Engineer: A cysteine sits in a strand of this site, just beyond a run of hydrophobic loop residues. The target is a DUF2147 domain-containing protein from Bradyrhizobium, and the binder is a 64-residue minibinder.

Target: MKRALAAIGASLMVTATAALAQKPPSNNKPMPVPAQPAEVAGVWLNPTGNTRVRISPCGPALCGNITWLKISNDPQTGEPLTDKNNPDPASRNRPLLGLQLLTDLKPGRAAGEWTGKVYSPNEGKFYNANFSMDGPNEIKMEACLVIGLLCRTQTWTRVN

Starting binder: MTEEEKEEAEKAKEAYKIYQDYLEKEKKRENGEEDGYVDDAPPLKIKDPAELARLLKIYAKIQQ

The two are predicted to dock like this:
Amino acid sequence: MKRALAAIGASLMVTATAALAQKPPSNNKPMPVPAQPAEVAGVWLNPTGNTRVRISPCGPALCGNITWLKISNDPQTGEPLTDKNNPDPASRNRPLLGLQLLTDLKPGRAAGEWTGKVYSPNEGKFYNANFSMDGPNEIKMEACLVIGLLCRTQTWTRVN
Amino acid sequence: MTEEEKEEAEKAKEAYKIYQDYLEKEKKRENGEEDGYVDDAPPLKIKDPAELARLLKIYAKIQQ
């Protein structure tokens, strides 16, 4: 009766239990509170349209990894684009495709808000970021250097 | 020196580093030297110029 009401109509309830046959417990025990599906999860396109990032669970938080680049190879060298501006020399040869840009995404103070860290491969720098969803298909990100004096904002759009 | 003064001094040092890096990037942008193929974010803006100026004054006093 209760669960059929789909108060979980966020529909991102993990289908692993949605075999209609929950089970361990259609054994009539009360279910623990399910993990809420993260509305921010999915694939997002940056404002200029050259990068797609997938946001998905990573341990107790969410992370975002590059899943697509409009230009995946350096036009001058023909080699795959790499994280060449990273301040750690050991990281500079890793490909940009698959690179983790967003880390430690956690719910903010209000619904639809998230906080986390964002890495800029073009700059080799990390930012503190606040995210605010504007409907299900847009997310506004404000990224600031450490003490919040220098910031920029972007709106990313959902692809999936 | 109070704990509050120590905290302000550390903020001032960080503000100085951040601001110098900002100025260098603005010079590169003006010279057309920036080029990026991934996640080309818009330029940074100074969100609180008065607080930045305050912290830079504190930094200058520390260097005395």

Analyst: That cysteine is the target's Cys151. All structures and outcomes here are computed, not measured, with each effect coming from a comparison of predicted interfaces. Every trial modifies the incumbent, the best design so far.

Engineer: What's the verdict on asparagine in place of the binder's loop residue Ala41?

Analyst: Neutral, with predicted binding unchanged. Alanine rests against the target's Arg152, while asparagine only grazes it and its neighbours. The starting design stays.

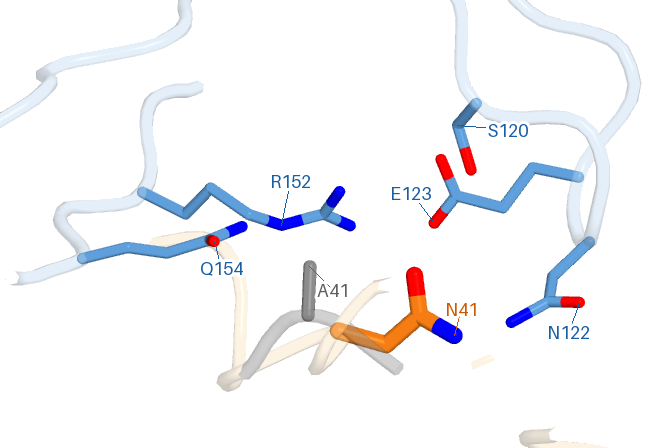
Asparagine (orange) in place of Ala41 (gray), with target residues in blue, including Asn122, Glu123 and Arg152. Each close-up shows one of several predicted models, with close polar atoms joined by dashes; the text goes by what most predictions agree on, which may be fewer bonds.

Engineer: Does aspartate in place of Glu34 compromise recognition of the target?

Analyst: No, predicted recognition is unaffected. Neither acid makes lasting contact with the target from this loop position.

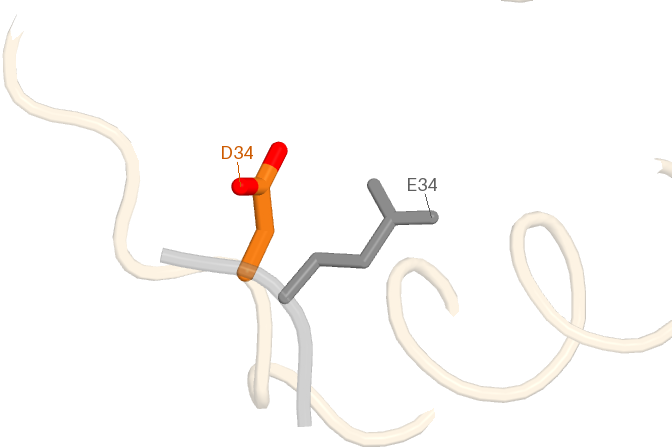
Aspartate in place of Glu34, with no target residue near enough to show.

Engineer: Claim: with leucine in place of Lys45, the variant and the incumbent bind about equally. True or false?

Analyst: False; the variant is predicted to bind worse. Either loop residue hydrogen-bonds backbone to backbone with the target's Cys151, so leucine adds nothing there. The binder's Asp39 loses a hydrogen bond to the target's Asn122, but the cause of the decline is unclear.

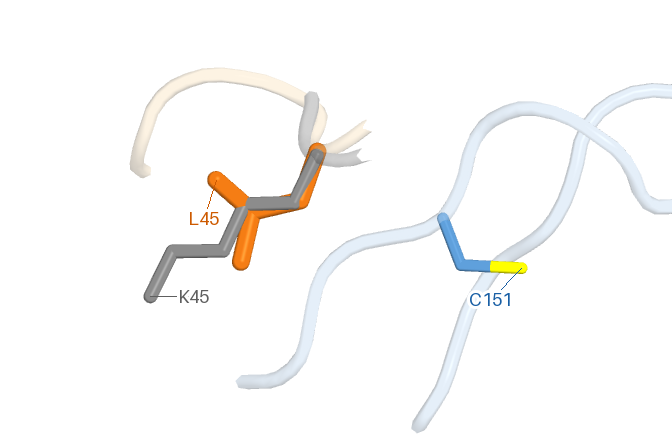
Leucine in place of Lys45, beside the target's Cys151.

Engineer: What's the verdict on glutamate in place of Pro43?

Analyst: Strongly unfavourable, with much weaker predicted binding. Proline only brushes the target's Cys151 and Arg152, yet the variant has no reliable modelled placement. The rigid ring may hold the binder's loop in shape.

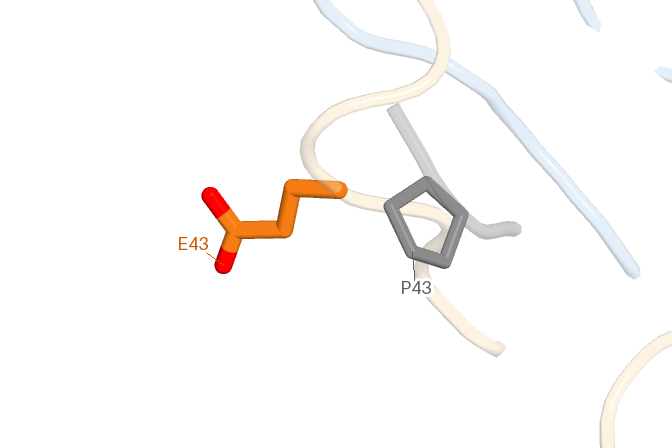
Glutamate in place of Pro43, with no target residue near enough to show.

Engineer: Does glutamate in place of Asp39 compromise recognition?

Analyst: No, it is predicted to hold steady. This loop residue keeps its backbone hydrogen bonds with the target's Asn50 and Thr51, loses the one with Asn122, and reaches Leu101 as well as Trp156. The differences apparently balance.

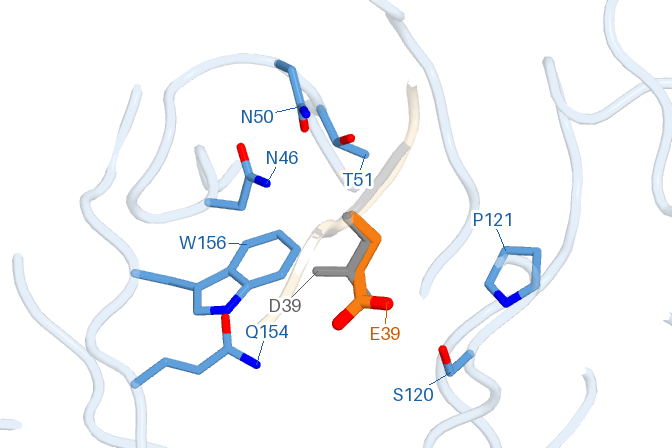
Glutamate in place of Asp39, near the target's Asn50, Thr51 and Trp156.

Engineer: Claim: asparagine in place of Glu14 leaves binding about equal. True or false?

Analyst: True, as predicted. Glutamate, in the binder's first helix, lies against the target's Ile147. The shorter asparagine hardly reaches it, at no evident cost.

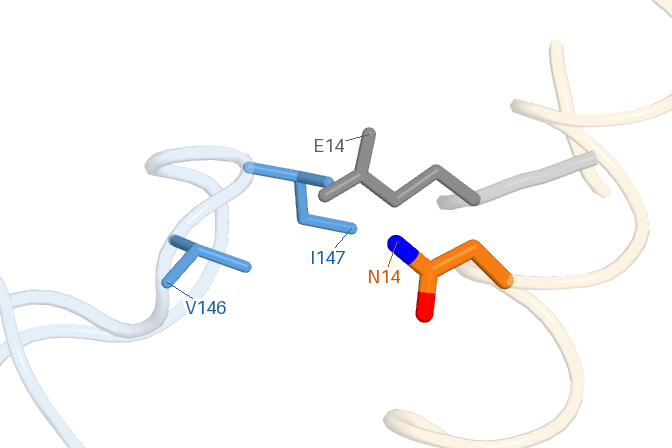
Asparagine in place of Glu14, near the target's Val146 and Ile147.

Engineer: And the verdict on serine in place of Glu14?

Analyst: Neutral, with no shift in expected binding. Serine also just skims the target's Ile147, suggesting that glutamate's contact is worth little. The starting design remains the incumbent.

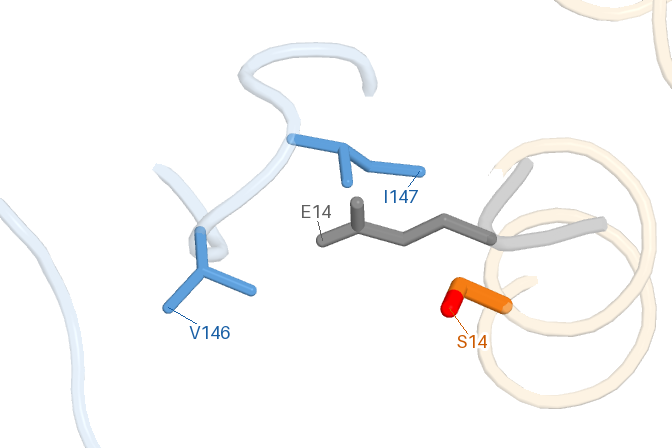
Serine in place of Glu14, near the target's Val146 and Ile147.

Engineer: Does methionine in place of Lys25 compromise recognition?

Analyst: No, predicted recognition improves greatly. The binder's lysine, in the first helix, sits close to the target's own Lys125, positive against positive. Methionine is uncharged and settles against the target's Glu123. Removing the repulsion while supplying a nonpolar contact probably explains the gain. Met25 joins the incumbent.

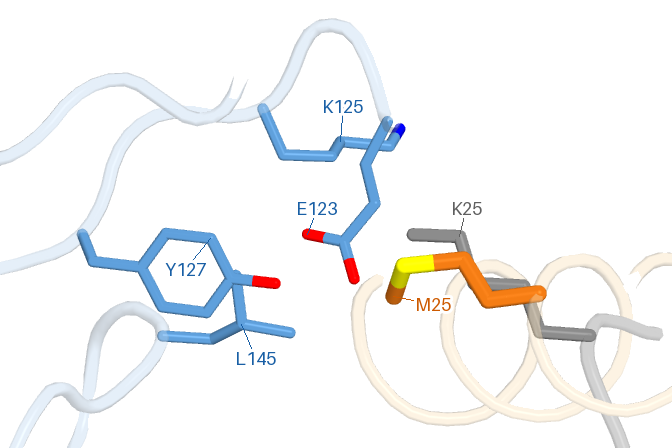
Methionine in place of Lys25, near the target's Glu123, Lys125 and Tyr127.

Engineer: Claim: aspartate in place of Leu44 binds about as well as the incumbent. True or false?

Analyst: False; it is predicted to bind far worse. From the binder's loop, leucine nestles against the target's Tyr127, Cys151 and Arg152. The aspartate variant cannot be placed with confidence, plausibly because burying a charge in this largely nonpolar pocket is costly.

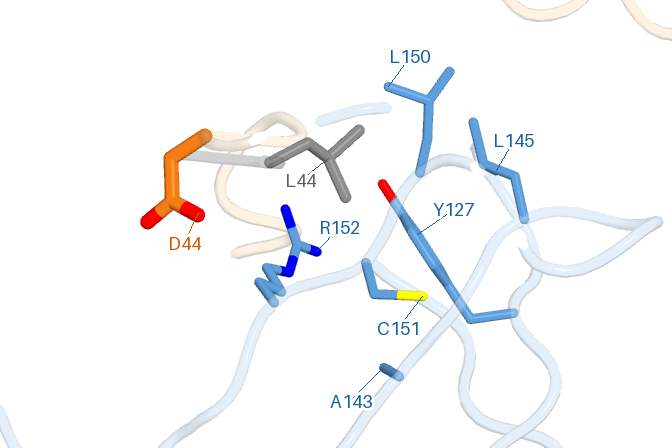
Aspartate in place of Leu44, overlaid on the earlier design's pose, near the target's Tyr127, Leu150, Cys151 and Arg152.

Engineer: What's the verdict on methionine in place of Gly36?

Analyst: Neutral. Modelled binding stays level. Both loop residues hydrogen-bond to the target's Asn50 through the backbone, and the added side chain finds no partner.

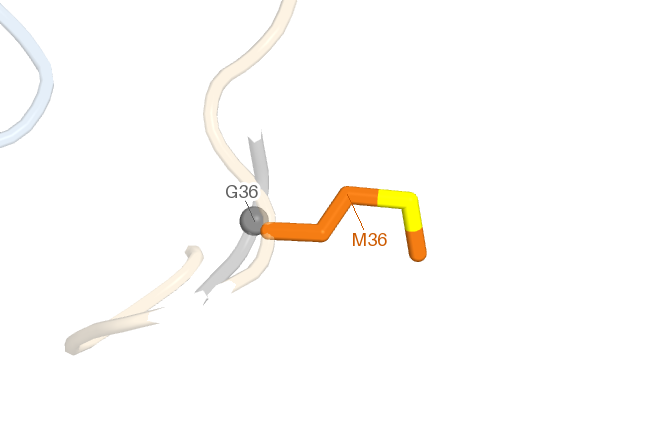
Methionine in place of Gly36, with no target residue near enough to show.

Engineer: Does phenylalanine in place of Leu44 compromise recognition?

Analyst: Yes, severely, in the prediction. The ring keeps leucine's contacts and adds the target's Leu145 and Leu150. However, the binder's Glu14 and Ile18 both lose the target's Ile147, and Ile18 also loses Leu150 while picking up Val146. The extra bulk seems to disturb how the helix meets the hydrophobic loop.

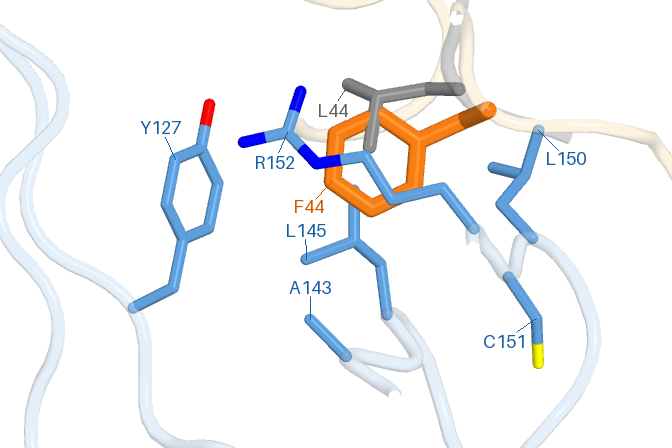
Phenylalanine in place of Leu44, near the target's Tyr127, Leu145 and Leu150.

Engineer: Claim: alanine in place of Leu44 matches the incumbent. True or false?

Analyst: False; predicted binding is much weaker, and no dependable bound arrangement emerges. A methyl group presumably cannot fill the space leucine occupies beside the target's Tyr127. Taken together, the changes here suggest that both size and nonpolar character matter, so Leu44 stays.

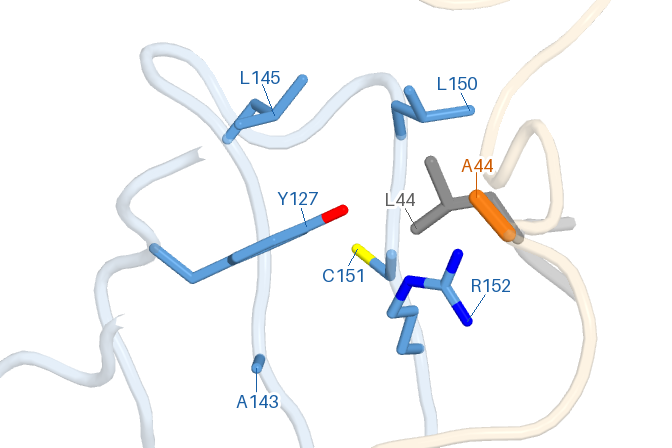
Alanine in place of Leu44, near the target's Tyr127, Cys151 and Arg152.

Engineer: What's the verdict on tyrosine in place of Glu34?

Analyst: Favourable: predicted binding improves. Where glutamate has no steady partner, tyrosine lies against the target's Asn122 and Glu123. The binder's Arg29 also gains a salt bridge with Glu123, and its Leu44 touches the target's Leu150. A large uncharged ring likely covers surface that neither acid engages. Tyr34 is carried forward.

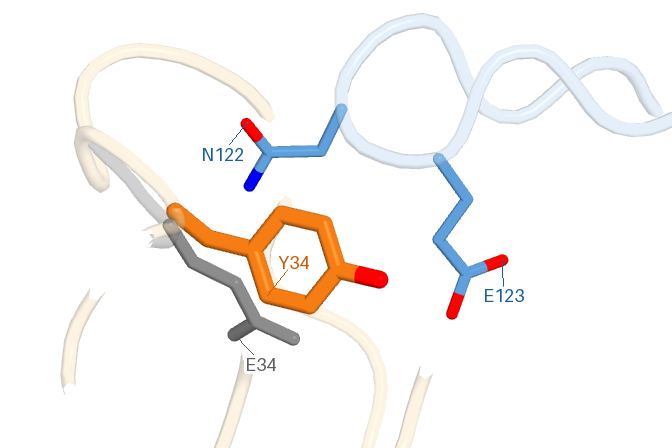
Tyrosine in place of Glu34, beside the target's Asn122 and Glu123.

Engineer: Does valine in place of Glu14 compromise recognition?

Analyst: No, recognition is predicted to improve. In this incumbent, glutamate touches the target's Val146 and Ile147, whereas valine touches only Ile147. The benefit probably comes from matching nonpolar with nonpolar, which glutamate, asparagine and serine do poorly. Val14 is kept.

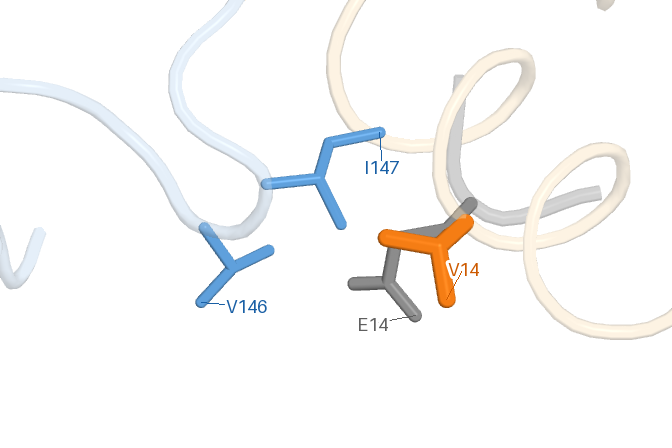
Valine in place of Glu14, near the target's Val146 and Ile147.

Engineer: Claim: tyrosine in place of Pro42 binds about as well as the incumbent. True or false?

Analyst: False; the variant is expected to bind worse. The backbone hydrogen bond to the target's Arg152 survives, but tyrosine gives up proline's snug fit against Arg152 and Gln154 for the target's Pro47 and Thr48. The salt bridge from the binder's Arg29 to the target's Glu123 also disappears. Proline's compact, stiff ring appears to suit this loop better.

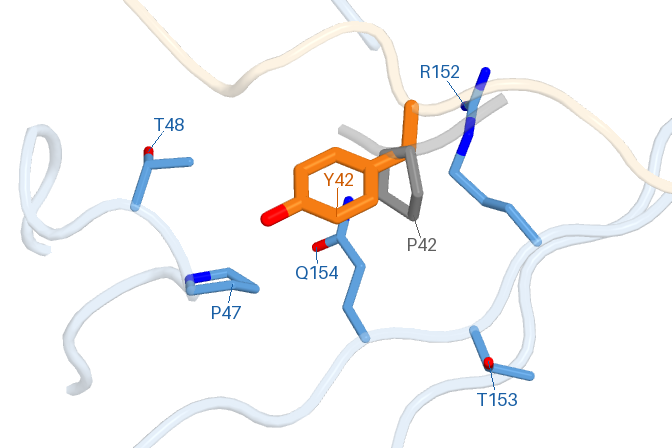
Tyrosine in place of Pro42, near the target's Pro47, Thr48, Arg152 and Gln154.

Engineer: What's the verdict on threonine in place of Asp39?

Analyst: Neutral, with computed binding about the same. Threonine keeps the backbone hydrogen bond to the target's Thr51, adds one to Asn50 and touches Pro121, while the binder's Ala41 loses contact with the target's Arg152. As with glutamate, the backbone seems to matter more than the side chain. Asp39 stays.

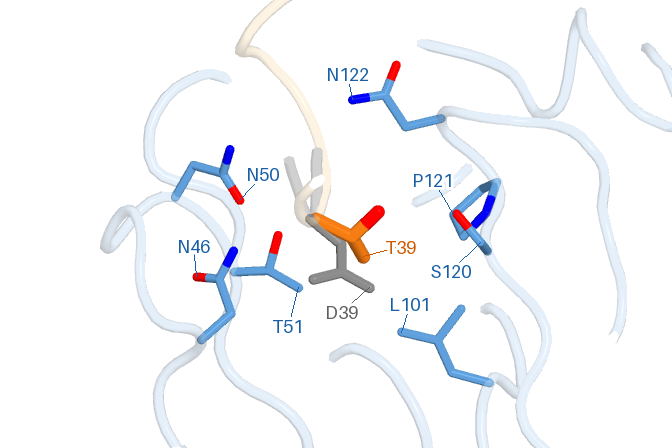
Threonine in place of Asp39, near the target's Asn50, Thr51 and Pro121.

Engineer: Which design comes out best overall?

Analyst: The one carrying Val14, Met25 and Tyr34. Its modelled interface is confident, and it is predicted to bind far better than the start.

Final binder: MTEEEKEEAEKAKVAYKIYQDYLEMEKKRENGEYDGYVDDAPPLKIKDPAELARLLKIYAKIQQ

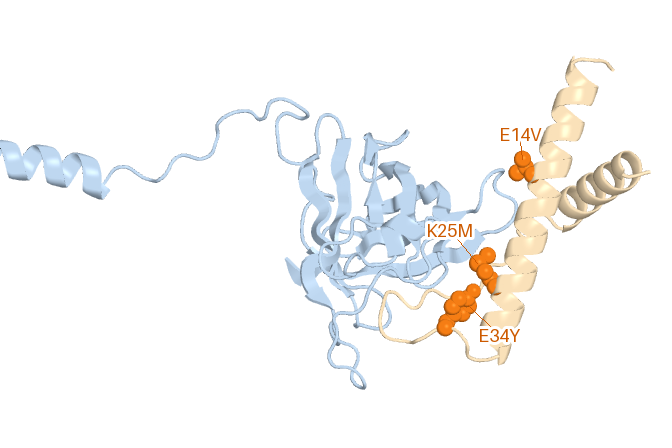
The final complex, with the target pale blue, the binder pale orange and the changed side chains as orange spheres.

Engineer: So what does this target want from a binder?

Analyst: The predictions favour a medium-sized aliphatic anchor, the binder's Leu44, against the target's Tyr127, Leu150 and Cys151. They favour keeping Pro42 and Pro43 just before it and Lys45 just after, where the backbone pairs with the target's Cys151.

On the binder's helix, they favour nonpolar side chains: Val14 against the target's Ile147, and Met25 beside its Glu123 and Lys125. In the binder's loop, aromatic Tyr34 suits the target's Asn122 and Glu123, while positions 36, 39 and 41 tolerate the changes tried.

The binder's Ile18, Tyr37, Val38 and Ile46 also cover hydrophobic target surface, and its Asp21 and Lys47 form salt bridges with the target's Lys125 and Glu142, though no trial tests these. The predictions argue against a positive charge at binder position 25, against replacing the loop's paired prolines, and against a charged, tiny or bulky residue at 44.